The target is human gamma-aminobutyric acid receptor-associated protein.

Target sequence: MKFVYKEEHPFEKRRSEGEKIRKKYPDRVPVIVEKAPKARIGDLDKKKYLVPSDLTVGQFYFLIRKRIHLRAEDALFFFVNNVIPPTSATMGQLYQEHHEEDFFLYIAYSDESVYG

Starting minibinder sequence: GHEKKEEFLRAVEKFLRENANKEEFIRDAQEAISGYRSAYAAGASDATLKEYLLEVLIALMDFAEDNGEDEEANALISKVVPLL

The two are predicted to dock like this:
Amino acid sequence: MKFVYKEEHPFEKRRSEGEKIRKKYPDRVPVIVEKAPKARIGDLDKKKYLVPSDLTVGQFYFLIRKRIHLRAEDALFFFVNNVIPPTSATMGQLYQEHHEEDFFLYIAYSDESVYG
Amino acid sequence: GHEKKEEFLRAVEKFLRENANKEEFIRDAQEAISGYRSAYAAGASDATLKEYLLEVLIALMDFAEDNGEDEEANALISKVVPLL
């Protein structure tokens, strides 16, 4: 999956920042959220989120829906490593399983259940 | 319960008074708090009440980020998550 955040921020800077966040805020996880390519859905005005570990994926959906102004009937899907995560998982569980070597978790969002 | 959620909301209101010069944060947080109280009085579901608490969480997260990960805001963030 391609993320603009990685193009704009060199790996060593991302790793340094992610490591500092995790050490200073052990009950939070740093997350990058970007729109999937070709998705027809609203944009986010920021990419980086410091998310409470105990928040569920479903609660994070609510946060993102509010930020892109989705109505209740509008579809929203998250993709982590090209897979839709279970909504009952916590963000901490998702982070533990899927964080990258820069200590960030990367999530793409789309209005469709297929990445791309 | 409701009593613990109201205790949290009063703590947020105290924090808002301490940061009165942050107009957007004040507006967003007060709107969410008012929404919670109106919904509670109307007998709204627990799920609906929790959505308003999530809106308070969103406002606090934005404030913390905009203010150097403010320690008091982060403490309030930690307080709301168990209520969700």
């Amino acid at each position: 999956m391609k993320f603009v955040y990685k193009e704009e921020h060199p790996f060593e800077k991302r790793r340094s920042e992610g490591e500092k966040i995790r050490k200073k805020y052990p009950d939070r996880v740093p997350v990058i959220v970007e729109k999937a390519p070709k998705a027809r859905i609203g944009d986010l005005d920021k990419k980086k989120y410091l998310v409470p570990s105990d928040l569920t994926v479903g609660q994070f959906y609510f946060l993102i829906r509010k930020r892109i102004h989705l109505r209740a009937e509008d579809a929203l899907f998250f993709f982590v490593n090209n897979v839709i995560p279970p909504t009952s998982a916590t963000m901490g569980q998702l982070y533990q399983e899927h964080h990258e070597e820069d200590f960030f978790l990367y999530i793409a969002y789309s209005d469709e259940s297929v990445y791309g | 319960g409701h009593e613990k959620k109201e205790e949290f909301l009063r703590a947020v209101e105290k924090f808002l008074r301490e940061n009165a010069n942050k107009e957007e944060f004040i507006r967003d947080a007060q709107e969410a708090i008012s929404g919670y109280r109106s919904a509670y009085a109307a007998g709204a579901s627990d799920a609906t009440l929790k959505e308003y608490l999530l809106e308070v969480l969103i406002a606090l997260m934005d404030f913390a980020e905009d203010n150097g990960e403010d320690e008091e805001a982060n403490a309030l963030i930690s307080k709301v998550v168990p209520l969700l």

All structures and binding effects described here are computed predictions, not measurements.

## Variant 1: L54T and N74W

Problem: The binder's L54, in helix 3, rests against target Q59 and F62, while its N74, in helix 4, hydrogen-bonds to target R28. Do L54T and N74W together leave predicted affinity intact?

Solution: Yes, it is about the same, and the start remains the working design. W74 trades the hydrogen bonds for packing against target R28, L50 and P52, while the smaller T54 touches target K66 instead of Q59 and F62. Gains and losses may cancel.

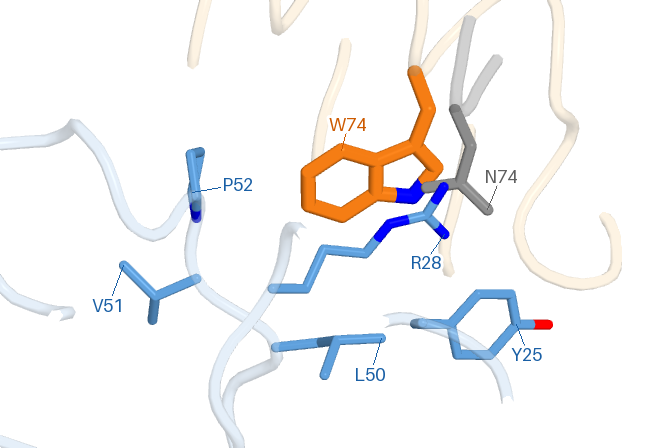
N74W, with the old side chain in gray, the new one in orange, and target Y25, R28, L50, V51 and P52 in blue. Throughout, dashed lines are the polar contacts of just the one model drawn; the text goes by what most predictions agree on, which may be fewer bonds.

## Variant 2: I77W

Problem: The binder's I77, in helix 4, leans on target R28. Is predicted binding up, down or flat after I77W?

Solution: Far down, so I77 stays. Tryptophan reaches target V51, P52 and L63 and hydrogen-bonds to the L50 backbone, but the binder shifts, and helix 3 loses some contact with target Q59 and F62. The ring is probably too large to fit the original arrangement.

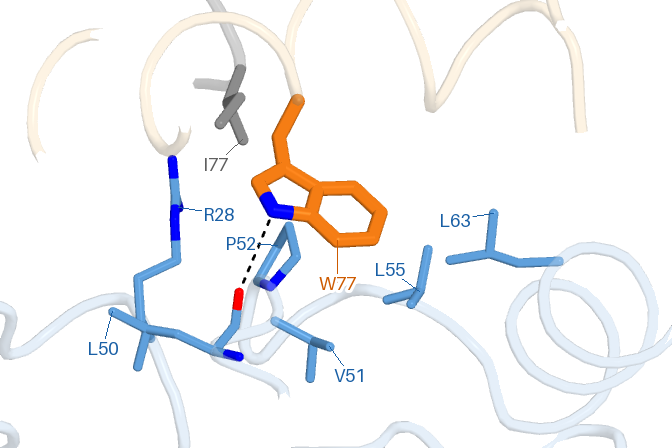
I77W beside target R28, L50, V51, P52, L55 and L63.

## Variant 3: E55I and N74H

Problem: The binder's E55, in helix 3, touches target F62 and forms a salt bridge with K66, while its N74 hydrogen-bonds to target R28. How is a variant with E55I and N74H predicted to fare against the working design?

Solution: About equally, and the pair is not kept. I55 still touches target F62 and K66 but cannot form the salt bridge. H74 preserves the hydrogen bonds and adds packing against target Y25, R28 and L50, while binder E65 loses its salt bridge to target K46. Added packing may offset the lost charge pairs.

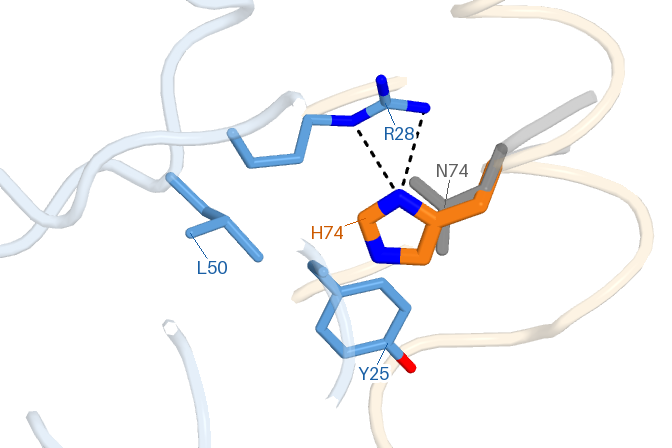
N74H beside target Y25, R28 and L50.

## Variant 4: E65Q, E69D and S78D

Problem: The binder's E65, in helix 3, pairs with target K46, its loop residue E69 touches target Y25, and its S78, in helix 4, hydrogen-bonds to target D27 and R28. Is it true that E65Q, E69D and S78D would leave predicted binding unaffected?

Solution: Yes, essentially, so the working design stands. Q65 exchanges its salt bridge for a hydrogen bond to the backbone of target K48, and D69 adds one to target Y25. D78 forms a salt bridge with target R28 but sits near the negative D27. These electrostatic effects plausibly balance.

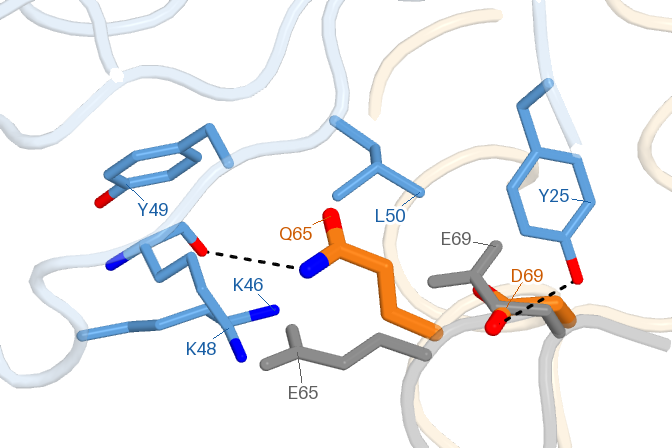
E65Q and E69D with target Y25, K46, K48, Y49 and L50.

## Variant 5: V81L

Problem: The binder's V81, in helix 4, sits against target P52 and D54. Does V81L leave predicted affinity intact?

Solution: No, it drops, and V81 is retained. Leucine touches target P52 but not D54, and binder I77 loses contact with target R28. The compact valine seems to fit this surface better than a longer side chain.

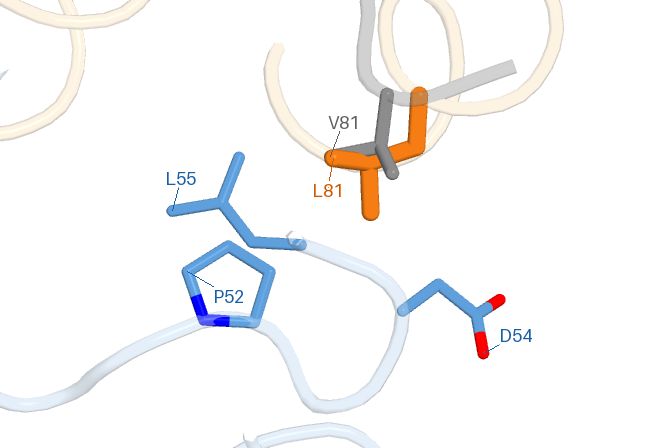
V81L beside target P52, D54 and L55.

## Variant 6: N74H

Problem: The binder's N74 hydrogen-bonds to target R28, partly through backbone atoms. Up, down or flat: predicted binding after N74H alone?

Solution: Slightly up, and this becomes the working design. Histidine keeps the hydrogen bonds and also lies against target R28, while binder M61 gains contact with target V51. The small benefit may come from adding packing without giving up polar contacts.

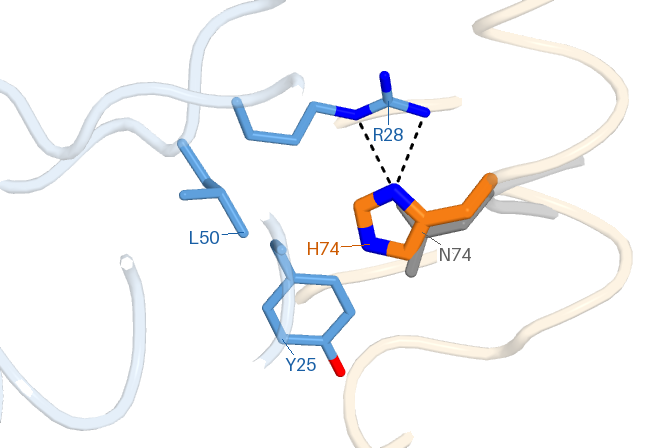
N74H with target Y25, R28 and L50.

## Variant 7: E51I

Problem: The binder's E51, in helix 3, touches target F62. How does the E51I variant fare in the predictions compared with the working design?

Solution: About equally, so E51 stays. Isoleucine touches the same ring, while binder D62 loses a salt bridge to target K46. A more hydrophobic side chain appears to offer no net advantage here.

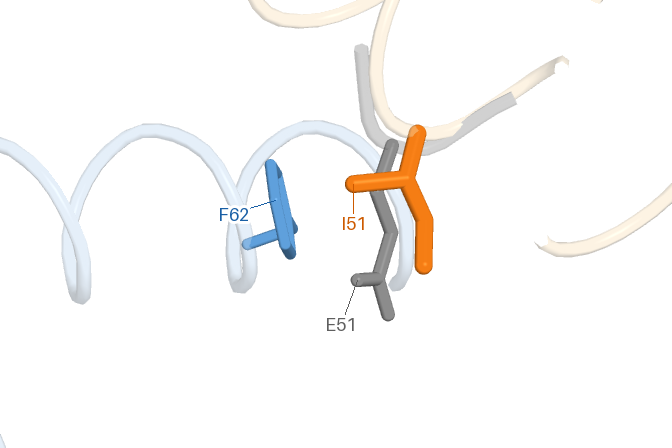
E51I beside target F62.

## Variant 8: E65D and S78W

Problem: The binder's E65 forms a salt bridge with target K46, and its S78 hydrogen-bonds to target R28. Is it true that E65D with S78W would leave binding unaffected?

Solution: No, predicted binding drops, and the pair is set aside. D65 keeps the salt bridge, but W78 rests on target D27 and gives up the bond to R28. Binder L57 and M61 also lose contact with target L55 and P52, respectively. The bulky tryptophan is the likelier cause, though this variant does not separate the changes.

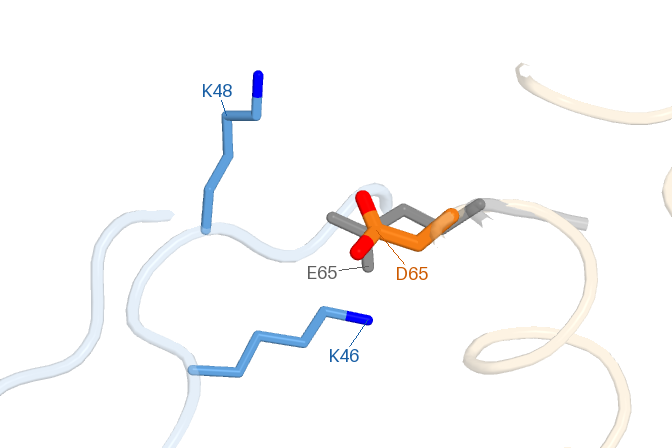
E65D beside target K46 and K48.

## Variant 9: H74Q

Problem: The binder's H74 both lies against target R28 and hydrogen-bonds to it. Does H74Q leave modelled affinity intact?

Solution: Yes, it is about the same, and H74 remains. Glutamine maintains the hydrogen bonds and leans on target Y25 instead of R28. Its neutral amide can apparently do much the same job as histidine.

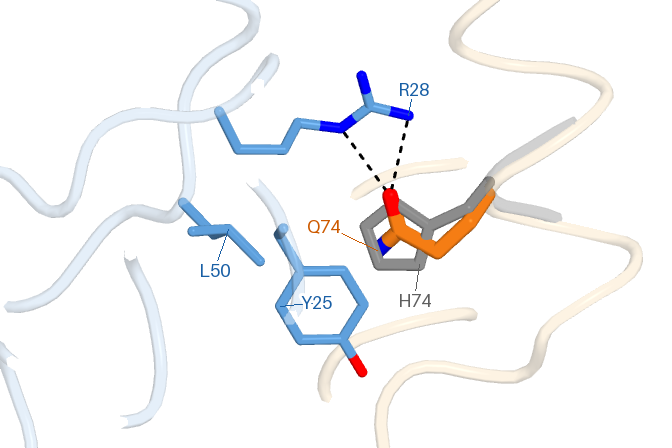
H74Q beside target Y25, R28 and L50.

## Variant 10: E51K

Problem: The binder's E51 contacts target F62, and E51K reverses its charge. Is computed binding up, down or flat?

Solution: Flat, so the change is not kept. Lysine touches target F62 just as glutamate and isoleucine do, which suggests that this contact depends little on charge.

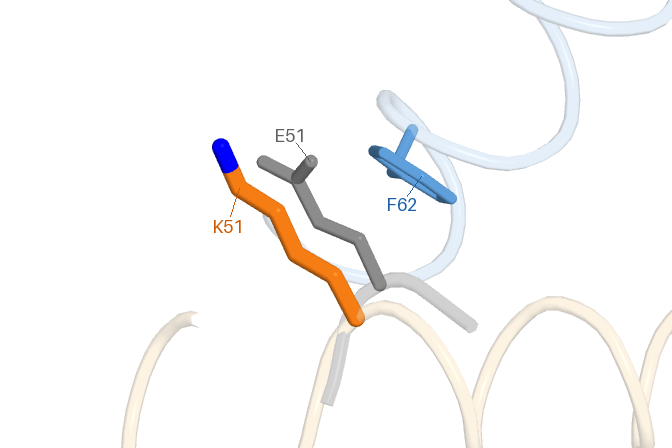
E51K beside target F62.

## Variant 11: H74E

Problem: H74E puts an acid where the binder's histidine touches and hydrogen-bonds to target R28. How is this variant expected to fare against the working design?

Solution: It fares worse, so H74 stays. E74 forms a salt bridge with target R28 and touches Y25, but helix 3 loses packing against target V51, L55 and K66. Since the similarly sized glutamine is tolerated, charge is the likely trouble: the salt bridge may not repay the cost of stripping water from the acid.

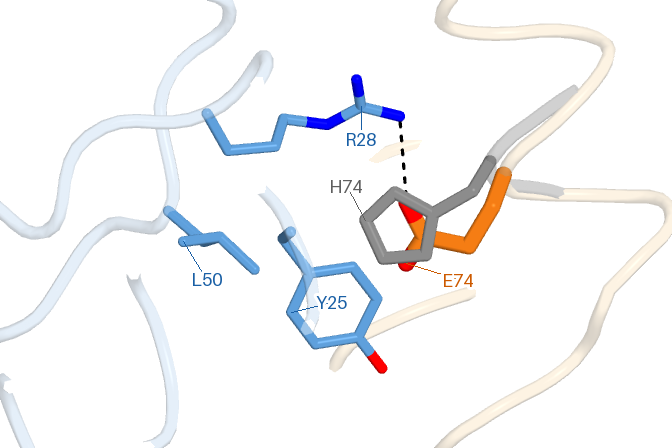
H74E beside target Y25, R28 and L50.

## Variant 12: M61Y

Problem: The binder's M61, in helix 3, nestles against target V51, P52 and L63. Is it true that M61Y would leave binding unaffected?

Solution: No, predicted binding falls sharply, and M61 is retained. Tyrosine touches target L50, V51 and L63 and hydrogen-bonds to the L50 backbone, but no longer meets P52. Helix 3 also loses packing against target L55, Q59 and K66. Flexible methionine probably conforms to this hydrophobic patch in a way that a rigid ring cannot.

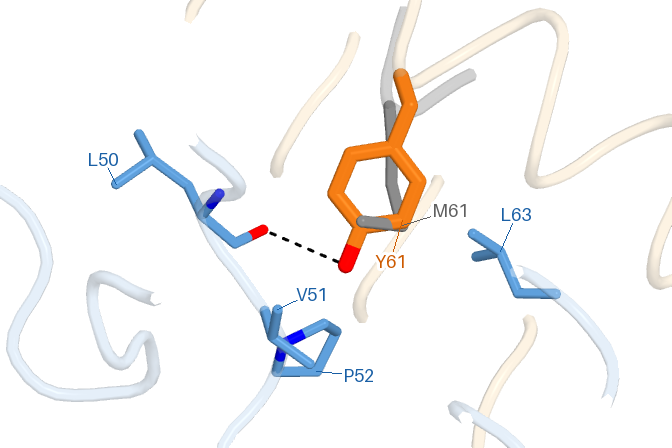
M61Y beside target L50, V51, P52 and L63.

## Variant 13: I58M, E69D and S78D

Problem: The binder's I58, in helix 3, contacts target L63 and K66, its E69 touches target Y25, and its S78 hydrogen-bonds to target R28. Do I58M, E69D and S78D leave affinity where it is?

Solution: No, predicted affinity increases, and all three enter the working design. M58 lies against target L63 and R67, D69 still touches target Y25, and D78 forms a salt bridge with target R28 despite the nearby D27. Methionine's reach and the new charge pair may both help. The same two aspartates bring no gain in variant 4, but that variant also carries E65Q and lacks H74, so no single change can take the credit.

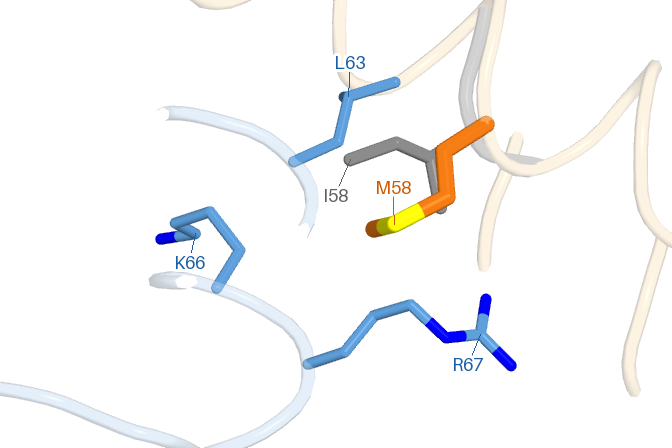
I58M beside target L63, K66 and R67.

## Variant 14: E65D

Problem: The binder's E65 forms a salt bridge with target K46. Up, down or flat: modelled binding after E65D alone?

Solution: Flat, and the working design is unchanged. The shorter acid still reaches target K46, which probably explains why its length matters so little.

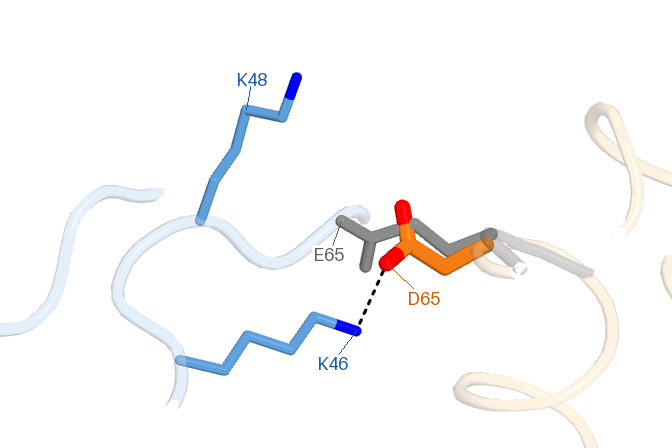
E65D with target K46 and K48.

## Variant 15: Q30S and E65D

Problem: The binder's Q30, in helix 2, has no lasting contact with the target, while its E65 pairs with target K46. How is a variant with Q30S and E65D predicted to fare against the working design?

Solution: It fares better, and both changes are kept. D65 holds the same salt bridge, and S30 makes no lasting target contact either. Because E65D alone is flat, the gain seems to need Q30S, by itself or in combination. The contacts do not explain why.

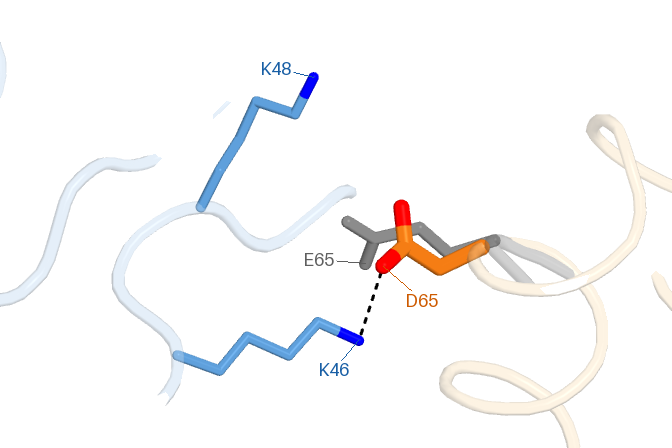
E65D near target K46 and K48.

## What the predictions favor

The best design overall carries Q30S, I58M, E65D, E69D, N74H and S78D. It is predicted to bind far better than the start, and its interface is modelled with confidence.

Final sequence: GHEKKEEFLRAVEKFLRENANKEEFIRDASEAISGYRSAYAAGASDATLKEYLLEVLMALMDFADDNGDDEEAHALIDKVVPLL

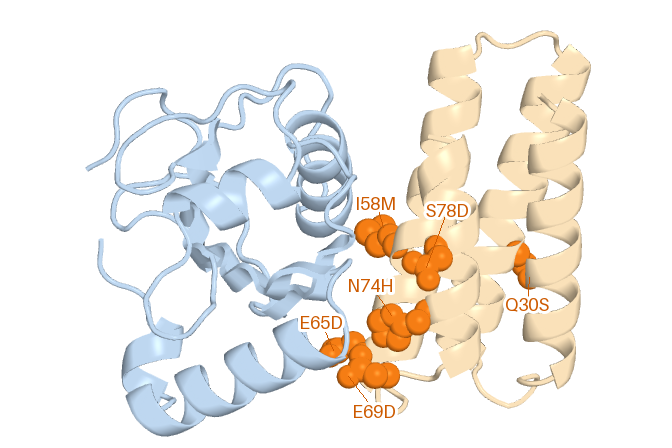
The whole final complex, with the target in pale blue, the binder in pale orange, and side chains that differ from the start as orange spheres.

The predictions favor a hydrophobic center built from binder helices 3 and 4. Binder L54, L57, M58 and M61 cover the target surface formed by V51, P52, L55, F62 and L63, while binder I77 and V81 close around target P52. Flexible or modestly sized nonpolar side chains suit these positions.

Around that center, the favored design sets acids against the target's positive charges: binder E55 meets target K66, D62 meets K46 and R67, D65 meets K46, and D78 meets R28. Binder position 74 does best with histidine or glutamine, which hydrogen-bond to target R28 and add packing. Binder position 51 is permissive, accepting glutamate, isoleucine or lysine.

The predictions argue most strongly against the large aromatic changes M61Y and I77W. They also disfavor V81L, H74E and probably S78W. A new hydrogen bond or salt bridge is not enough on its own, since several of these variants gain one yet lose packing elsewhere and are predicted to bind less well.